The target was an acetyltransferase from Streptomyces.

Target sequence: MTSTFPDISISTERLVLRPFEEADIPALADMMNDESVIAWTRAPYPYNLADARDQALRLAPAERTTGRGIVFAVAEFLTQRLVGIVHLRNTDWRLLATEASYIVAHWARGEGYASESVLAVARWLFQDQKFERLELRTAAGNTAAQQVAQKVGCISEGVLRHAWIARTQTEDGGWTDLRTDLIVWSLLAEDLDGAPDRISGPDGFGVYPSYSDWG

Starting minibinder sequence: SEAEYQEFIIRMLLRYVRKLLPGIPEEELDEFKEEFADIVEEFKDDEEALVKELKKLEKELRAFKIRYYKK

Structure prediction before any mutation:
Amino acid sequence: MTSTFPDISISTERLVLRPFEEADIPALADMMNDESVIAWTRAPYPYNLADARDQALRLAPAERTTGRGIVFAVAEFLTQRLVGIVHLRNTDWRLLATEASYIVAHWARGEGYASESVLAVARWLFQDQKFERLELRTAAGNTAAQQVAQKVGCISEGVLRHAWIARTQTEDGGWTDLRTDLIVWSLLAEDLDGAPDRISGPDGFGVYPSYSDWG
Amino acid sequence: SEAEYQEFIIRMLLRYVRKLLPGIPEEELDEFKEEFADIVEEFKDDEEALVKELKKLEKELRAFKIRYYKK
């Protein structure tokens, strides 16, 4: 028997984290063709509509059904505009630990969406799924991703030397591989007790700025 | 159709009000519905302007929630 996450949606005051839908496919392709996505992920480039369709309709659902993790499309609650992705992967069901990666669409940066969505997933993971540990791994040069980990309240556990292959742009406008370090971050349920205090009450919701979300 | 699209947006706005203010009386919700219908009709020909207005309205509704619970 293979453990899997439930097929569910999570909401915040501004966001819905849900399975991909067919309507997301054009925006997903646009999101993944951004230079920062090409630089920091191993996604195909150029990322065409066929790649987006395969991700949304086959690969993302399979991540959940195989027990490896779960993929959330991040959309604004009111407009339903796709603004990001949160992906839980490499799930260890005996350890009750998993790893998050996240992307914010370039048209939606500076809104605090990355930290809000990762935090919502973390709360769901600890409270509803009874997980013990969430990891984030960020390339050493990706300061925006590191700032999200810090804002969520993650603790840096160290550096994995030469543990990732990013990309860098060549003079002719192409891309080449660049070996880089990864920073390992962890988050436990007790780490979130402090975060609710900062955002609880009449003036706490939605008022913590994240300069990494500003672009 | 345009009418179906407007009804969808109004329905989503009302869901958001209920999300922010559980237990809001129906008569207050009806007042929101009328206001939302006016806003959606005003921006019906410009989807980008409508999206911007919806984001502005999101912030205003979140601020209203704070005032509502201070009563």
């Amino acid at each position: 028997m293979t453990s899997t996450f439930p097929d569910i949606s999570i909401s915040t005051e501004r966001l819905v984290l849900r399975p991909f839908e067919e309507a997301d496919i054009p925006a997903l392709a646009d999101m993944m063709n951004d230079e920062s996505v090409i630089a920091w992920t191993r996604a195909p480039y150029p990322y065409n509509l066929a790649d987006a369709r395969d991700q949304a309709l086959r690969l993302a659902p399979a991540e959940r059904t195989t027990g490896r993790g779960i993929v959330f499309a991040v959309a604004e609650f009111l407009t339903q505009r796709l603004v990001g992705i949160v992906h839980l992967r490499n799930t260890d069901w005996r350890l009750l630990a998993t790893e998050a990666s996240y992307i914010v669409a370039h048209w939606a940066r500076g809104e605090g969406y990355a930290s809000e969505s990762v935090l919502a997933v973390a709360r769901w993971l600890f409270q509803d799924q009874k997980f013990e540990r969430l990891e984030l791994r960020t390339a050493a040069g990706n300061t925006a991703a590191q700032q999200v980990a810090q804002k969520v309240g993650c603790i840096s556990e160290g550096v994995l030397r030469h543990a990732w292959i990013a990309r860098t742009q060549t003079e002719d406008g192409g891309w080449t591989d660049l070996r880089t370090d990864l920073i390992v971050w962890s988050l436990l349920a007790e780490d979130l007790d402090g975060a609710p205090d900062r955002i609880s009450g009449p003036d706490g919701f939605g008022v913590y700025p994240s300069y990494s979300d500003w672009g | 159709s345009e009418a179906e699209y407007q009804e969808f947006i109004i329905r989503m706005l009302l869901r958001y009000v209920r999300k922010l203010l559980p237990g809001i009386p129906e008569e207050e919700l009806d007042e929101f519905k009328e206001e939302f219908a006016d806003i959606v009709e005003e921006f019906k020909d410009d989807e980008e302007a409508l999206v911007k207005e919806l984001k502005k309205l999101e912030k205003e509704l979140r601020a209203f929630k704070i005032r509502y619970y201070k009563k």

All structures and effects on binding described here were computed by a prediction model, not measured in a laboratory.

The first candidate combined K19F and K55R, and its predicted binding was worse than that of the starting sequence. In binder helix 1, K19 had hydrogen-bonded to the backbone of target T12 and lain against E13 and F77. In helix 3, K55 had formed a salt bridge with target E76 and a hydrogen bond with Y113. The variant could not be placed reliably on the target, and neither substitution could be blamed alone.

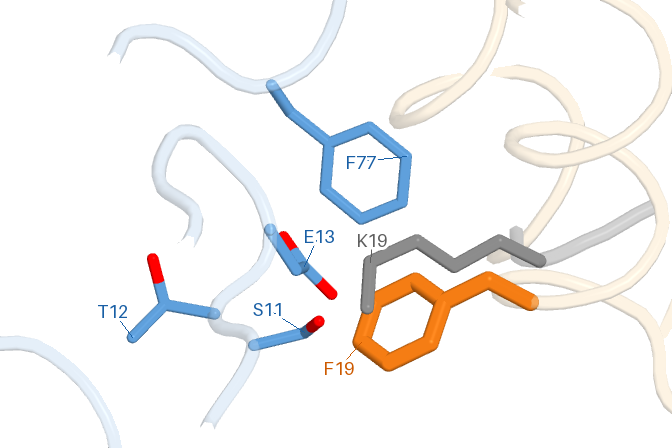
K19F is shown beside target S11, T12, E13 and F77, with the old side chain gray, the new one orange and target residues blue. These views use one predicted model apiece and draw its polar contacts as dashes; only those that persist from model to model count as bonds in the text.

The K19F and R67E variant showed reduced binding in the model. Binder R67, in helix 3, had made no lasting contact with the target. Losing the K19 hydrogen bond may have mattered in this background, but no dependable complex emerged to confirm it.

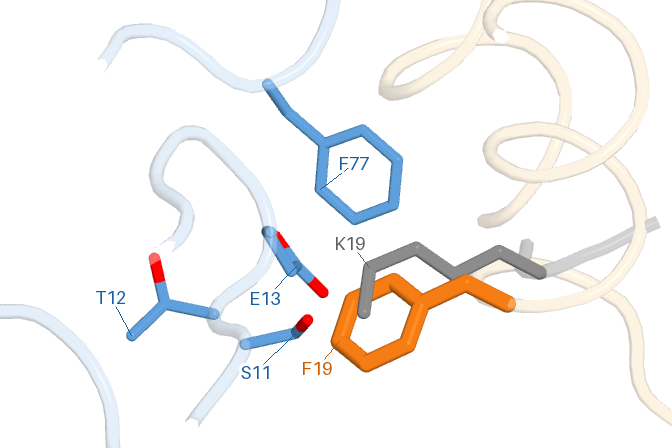
K19F is shown with target S11, T12, E13 and F77.

Pairing R18K with K19F was predicted to weaken binding. Binder R18 had no regular partner on the target, and the variant's position was again uncertain. The shared K19F was the natural suspect, although it had not been tested alone.

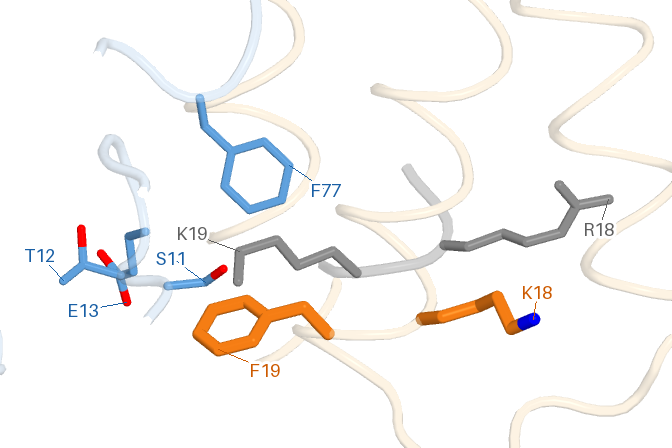
K19F and R18K are shown with target S11, T12, E13 and F77.

E58S, in helix 3, likely made a looser binder, according to the prediction. The glutamate had rested against target R14 and L78, whereas the serine variant found no well-defined fit. The starting interface may have had too little support elsewhere to tolerate a shorter side chain here.

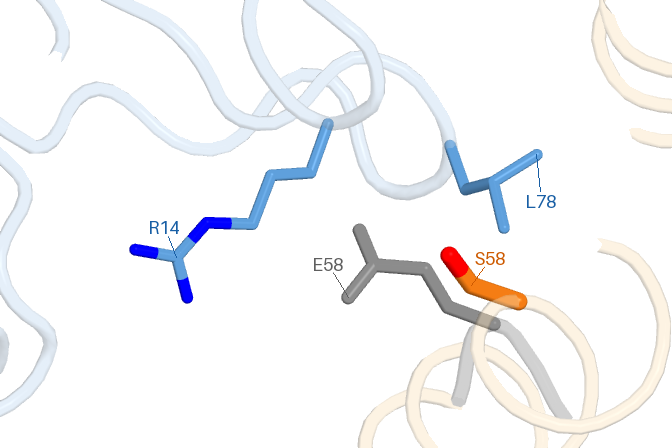
E58S is shown beside target R14 and L78.

The computed effect of M12I with D45G was favorable for binding. In helix 1, M12 had only grazed target F77, L78 and Q80, while I12 settled against them, and binder K55 gained contact with target T79. Binder position 45, in a loop, had no steady contact before or after. A better fit of the branched isoleucine to this largely hydrophobic patch was plausible, though the glycine could also have contributed. This candidate became the parent sequence for subsequent substitutions.

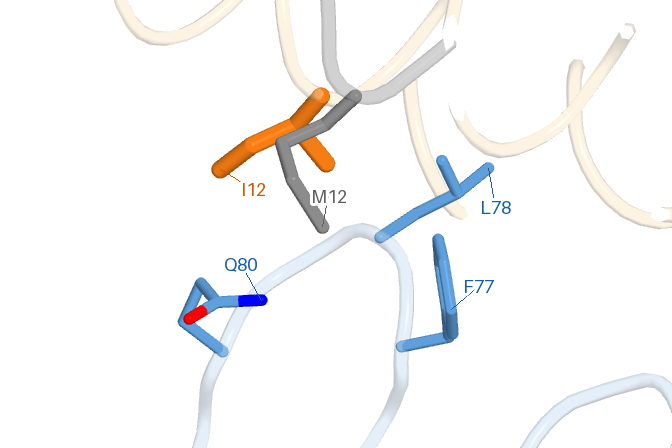
M12I is shown beside target F77, L78 and Q80.

Y16I with L20F gave a binder predicted to be far looser than the parent sequence. Binder Y16, in helix 1, had hydrogen-bonded to the backbone of target E13 and lain against E13, F77 and L78, while binder L20 also met E13. Isoleucine lacks both the ring and the hydroxyl of tyrosine, and phenylalanine may have crowded position 20. Without a reliable complex, both explanations remained inferences.

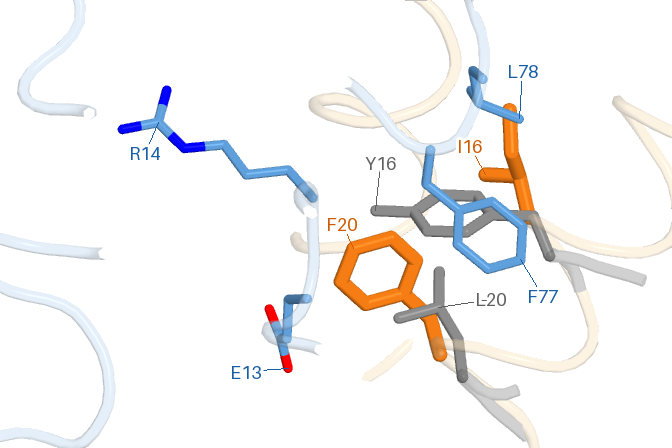
Y16I and L20F are overlaid on the parent's pose, near target E13, R14, F77 and L78.

Modelled binding after L13P, K19L, L20F and K55F was far worse than that of the parent sequence. Binder L13 had touched target L78, and L20 had touched target E13. In this parent, K19 hydrogen-bonded to target S11 and T12, and K55 formed salt bridges with target E76 and E111. The variant had no settled placement. Nonpolar replacements could not supply those polar bonds, and proline probably disturbed helix 1, but the effects could not be separated.

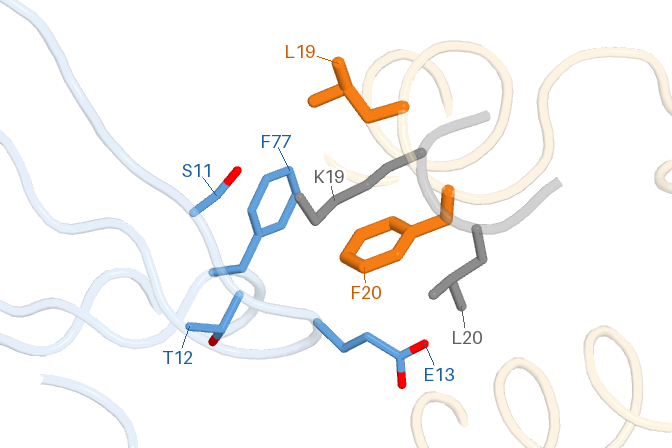
K19L and L20F are overlaid on the parent's pose, near target S11, T12, E13 and F77.

The R18K variant showed essentially unchanged predicted binding. Neither side chain engaged the target consistently, and the positive charge was conserved. The substitution was not kept, but its neutrality pointed to K19F as the likelier cause of their earlier joint loss.

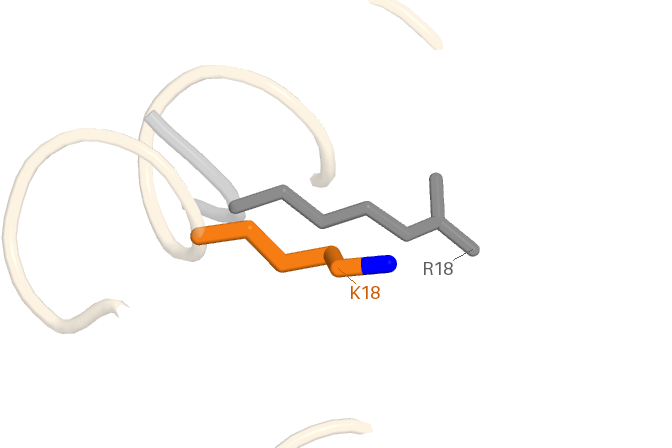
R18K is shown with no target residue near enough to draw.

K55R alone improved binding in the model. The lysine had reached target E76, E111, Y113 and T79, but also sat near the like-charged R81. The arginine lay against E76 and kept that salt bridge, giving up the other contacts. Meanwhile, binder E47 and E48 gained salt bridges with target R81, and binder V51 came to rest against it. R81 thus appeared to change from a source of repulsion into a partner for helix 3. K55R entered the parent sequence.

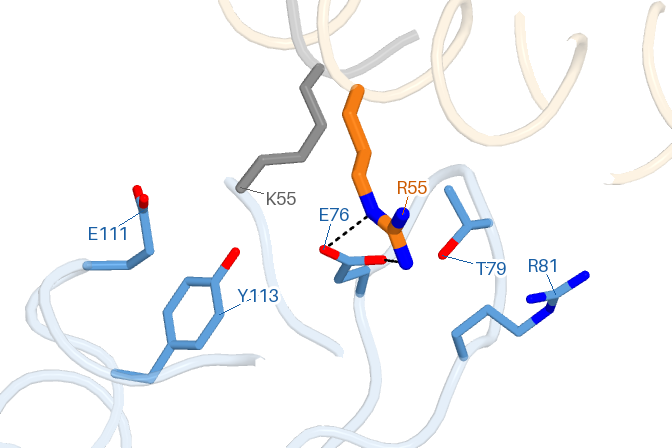
K55R is shown among target E76, T79, R81, E111 and Y113.

K19F and R67E, retried on the new parent sequence, were predicted to make a far looser binder. Phenylalanine could not reproduce the hydrogen bonds from K19 to target S11 and T12, and binder R67 again had no steady contact to lose. No trustworthy arrangement was found, so the improved parent had not rescued this pair.

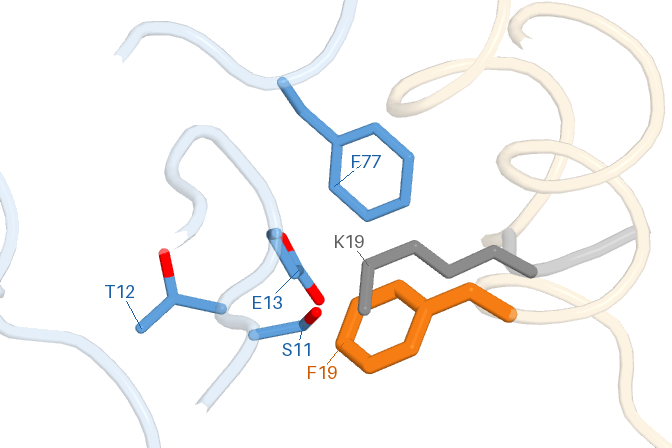
K19F is shown near target S11, T12, E13 and F77.

The computed effect of K19F with E58S was roughly neutral for binding. F19 spread over target S11, T12, E13 and F77, apparently trading hydrogen bonds for surface contact. S58 kept contact with target L78 but not R14, and binder R62 no longer sat close to the positive charge of R14. Substitutions seen earlier in poorer candidates were therefore tolerated together in this background, though the parent sequence stayed as it was.

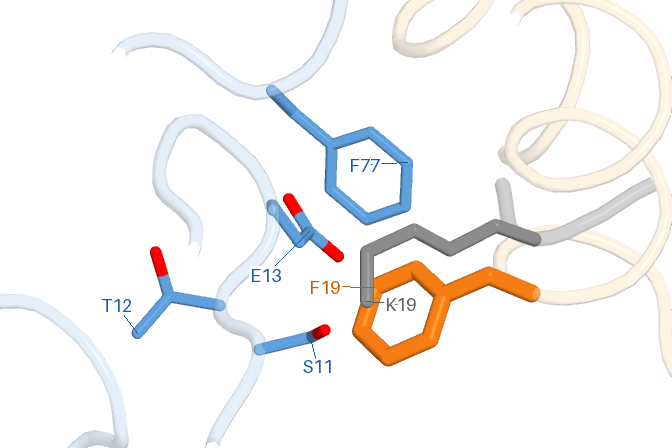
K19F is shown alongside target S11, T12, E13 and F77.

R15H with E47W yielded a binder expected to be far looser than the parent sequence. Binder R15 had only brushed target F77, whereas E47, in helix 3, had formed a salt bridge with target R81. Replacing that carboxylate with a bulky neutral ring was the more obvious liability, but the variant's placement was unresolved and R15H could not be cleared.

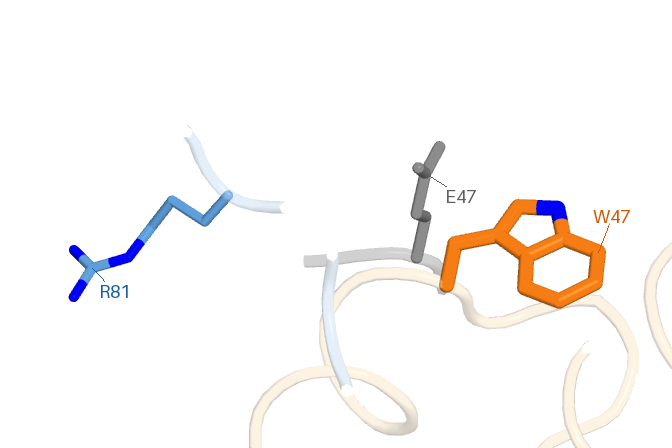
E47W is shown beside target R81.

Predicted binding after R15K and R62K was far worse than that of the parent sequence. Binder R62, in helix 3, had leaned on target E13 while lying near R14, and binder R15 had made only glancing contact with target F77. Both substitutions preserved charge, suggesting that arginine's reach or flat guanidinium group mattered, perhaps at position 62. There was no dependable complex in which to check this.

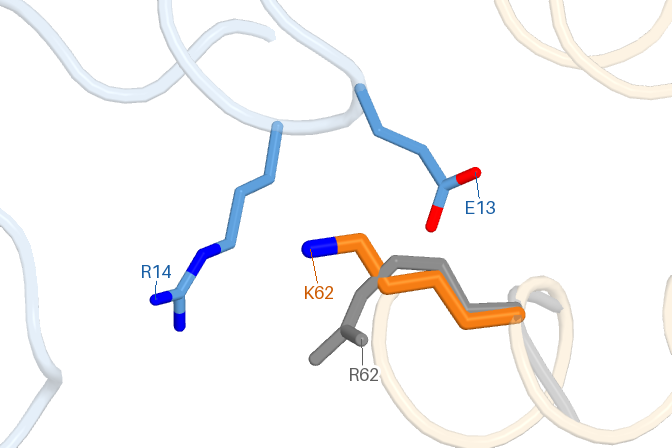
R62K is overlaid on the parent's pose, near target E13 and R14.

The variant carrying L13F, R15E, K19F and E58S showed improved binding in the model. F13 took over leucine's contact with target L78, and E15, like the arginine, only skimmed target F77. F19 again covered target S11, T12, E13 and F77, S58 retained L78, and the close approach of binder R62 to the charge of target R14 disappeared. Since K19F with E58S had been neutral on the same parent, the gain seemed to require L13F, R15E or both. A broader hydrophobic face against L78 was one possible reason. All four substitutions were carried forward.

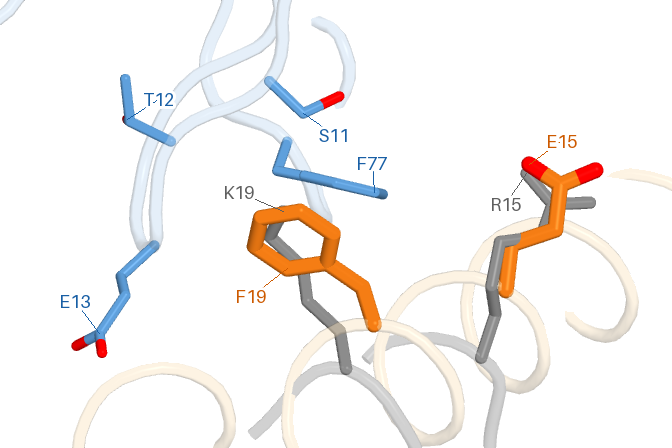
K19F and R15E are shown with target S11, T12, E13 and F77.

F8K with I9V, both in helix 1, was predicted to improve binding. F8 had rested on target Q80, whereas K8 made only marginal contact with target E21, and position 9 had no steady partner in either form. Lysine might have been weakly attracted to E21, but the contacts did not really explain the gain. Both substitutions joined the parent sequence.

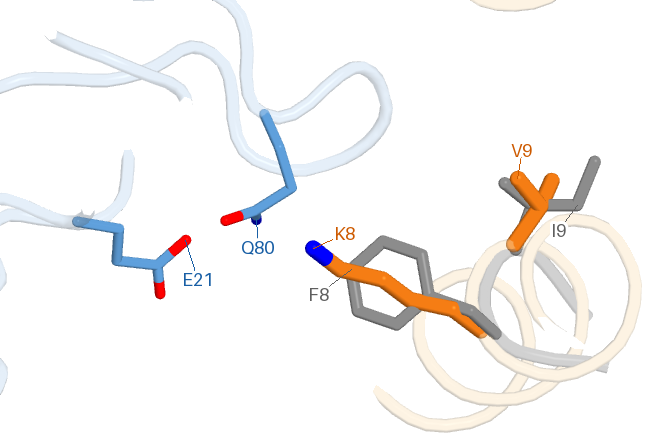
F8K and I9V are shown with target E21 and Q80.

R55H likely made a far looser binder, by the model's estimate. Histidine hydrogen-bonded to target E76 and touched T79, but the arginine's salt bridge was gone. So were the contacts of binder E47, E48 and V51 with target R81, which had arrived with K55R. A shorter, mostly neutral side chain seemed unable to hold helix 3 in that arrangement. Since lysine had also lacked those contacts, charge alone was probably insufficient.

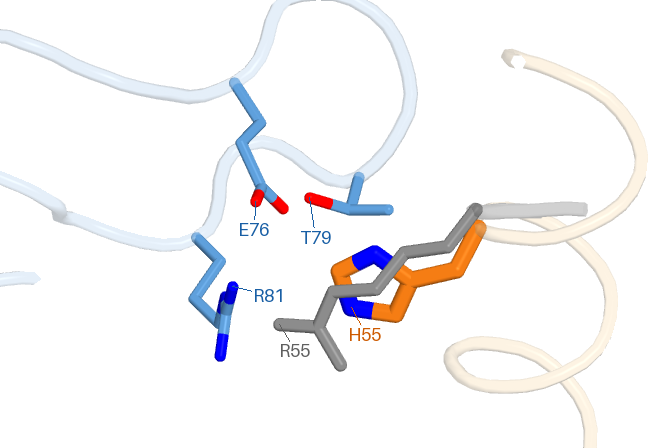
R55H is shown among target E76, T79 and R81.

The computed effect of V9A with V51D was strongly unfavorable for binding. Binder position 9 still had no steady contact. V51 had nestled against target T79 and R81, and D51 instead formed a salt bridge with R81, while binder E47 and E48 lost theirs. Added contacts from binder E15 to target F77 and from binder L57 to target L78 did not compensate. The aspartate may have competed with its acidic neighbors for the same arginine while sacrificing nonpolar contact.

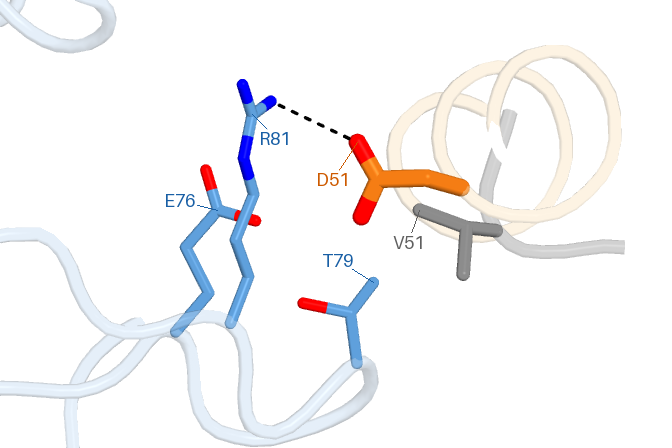
V51D is shown near target E76, T79 and R81.

F19Y with S58V produced a binder predicted to be far looser than the parent sequence. F19 had lain against target S11, T12 and F77, and S58 against target L78. The added hydroxyl at 19 or the branched side chain at 58 may have fitted poorly, but the variant could not be positioned reliably enough to tell.

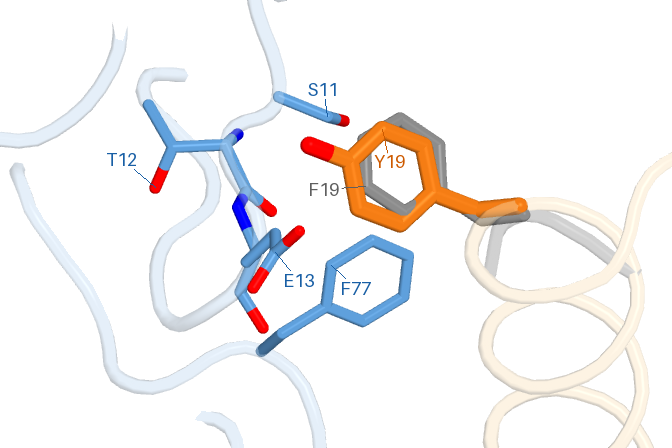
F19Y is overlaid on the parent's pose, near target S11, T12, E13 and F77.

The best design overall carried F8K, I9V, M12I, L13F, R15E, K19F, D45G, K55R and E58S. Its predicted binding was far better than that of the starting sequence, and its interface was modelled with confidence.

Final sequence: SEAEYQEKVIRIFLEYVRFLLPGIPEEELDEFKEEFADIVEEFKGDEEALVKELRKLSKELRAFKIRYYKK

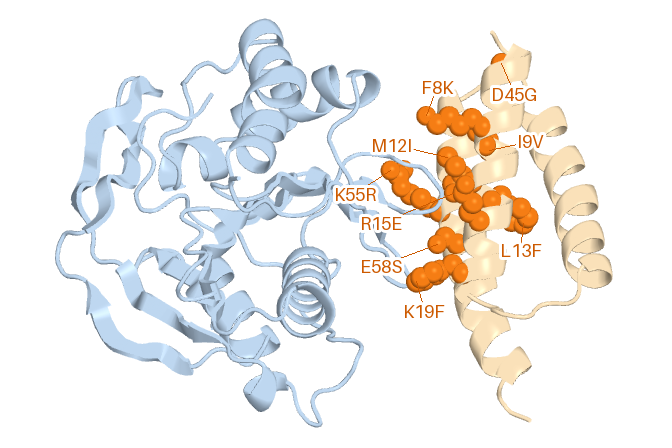
The whole final complex is shown with the target pale blue, the binder pale orange and side chains that differ from the start as orange spheres.

The predictions favored a binder that surrounded the target's F77–Q80 loop with largely hydrophobic side chains. Helix 1 supplied a branched I12 and aromatic F13 and Y16, and helix 3 supplied aliphatic V51 and L54. Y16 also hydrogen-bonded to the backbone of target E13, a residue contacted by binder L20 and R62 and salt-bridged by K65. Phenylalanine at binder position 19 covered target S11, T12 and F77, but was tolerated only in candidates that also had the small S58 along with I12, G45 and R55. The clearest single preference was arginine at binder position 55, paired with target E76 and accompanied by acidic E47 and E48 engaging target R81.

The predictions disfavored histidine at binder position 55. They also went strongly against candidates that replaced Y16, L20, E47 or R62, put proline in helix 1, made position 51 acidic, or combined Y19 with V58, although each of those changes came with others. Overall, they favored keeping the hydrophobic contacts and flanking salt bridges together, and judging each substitution in the sequence that would carry it.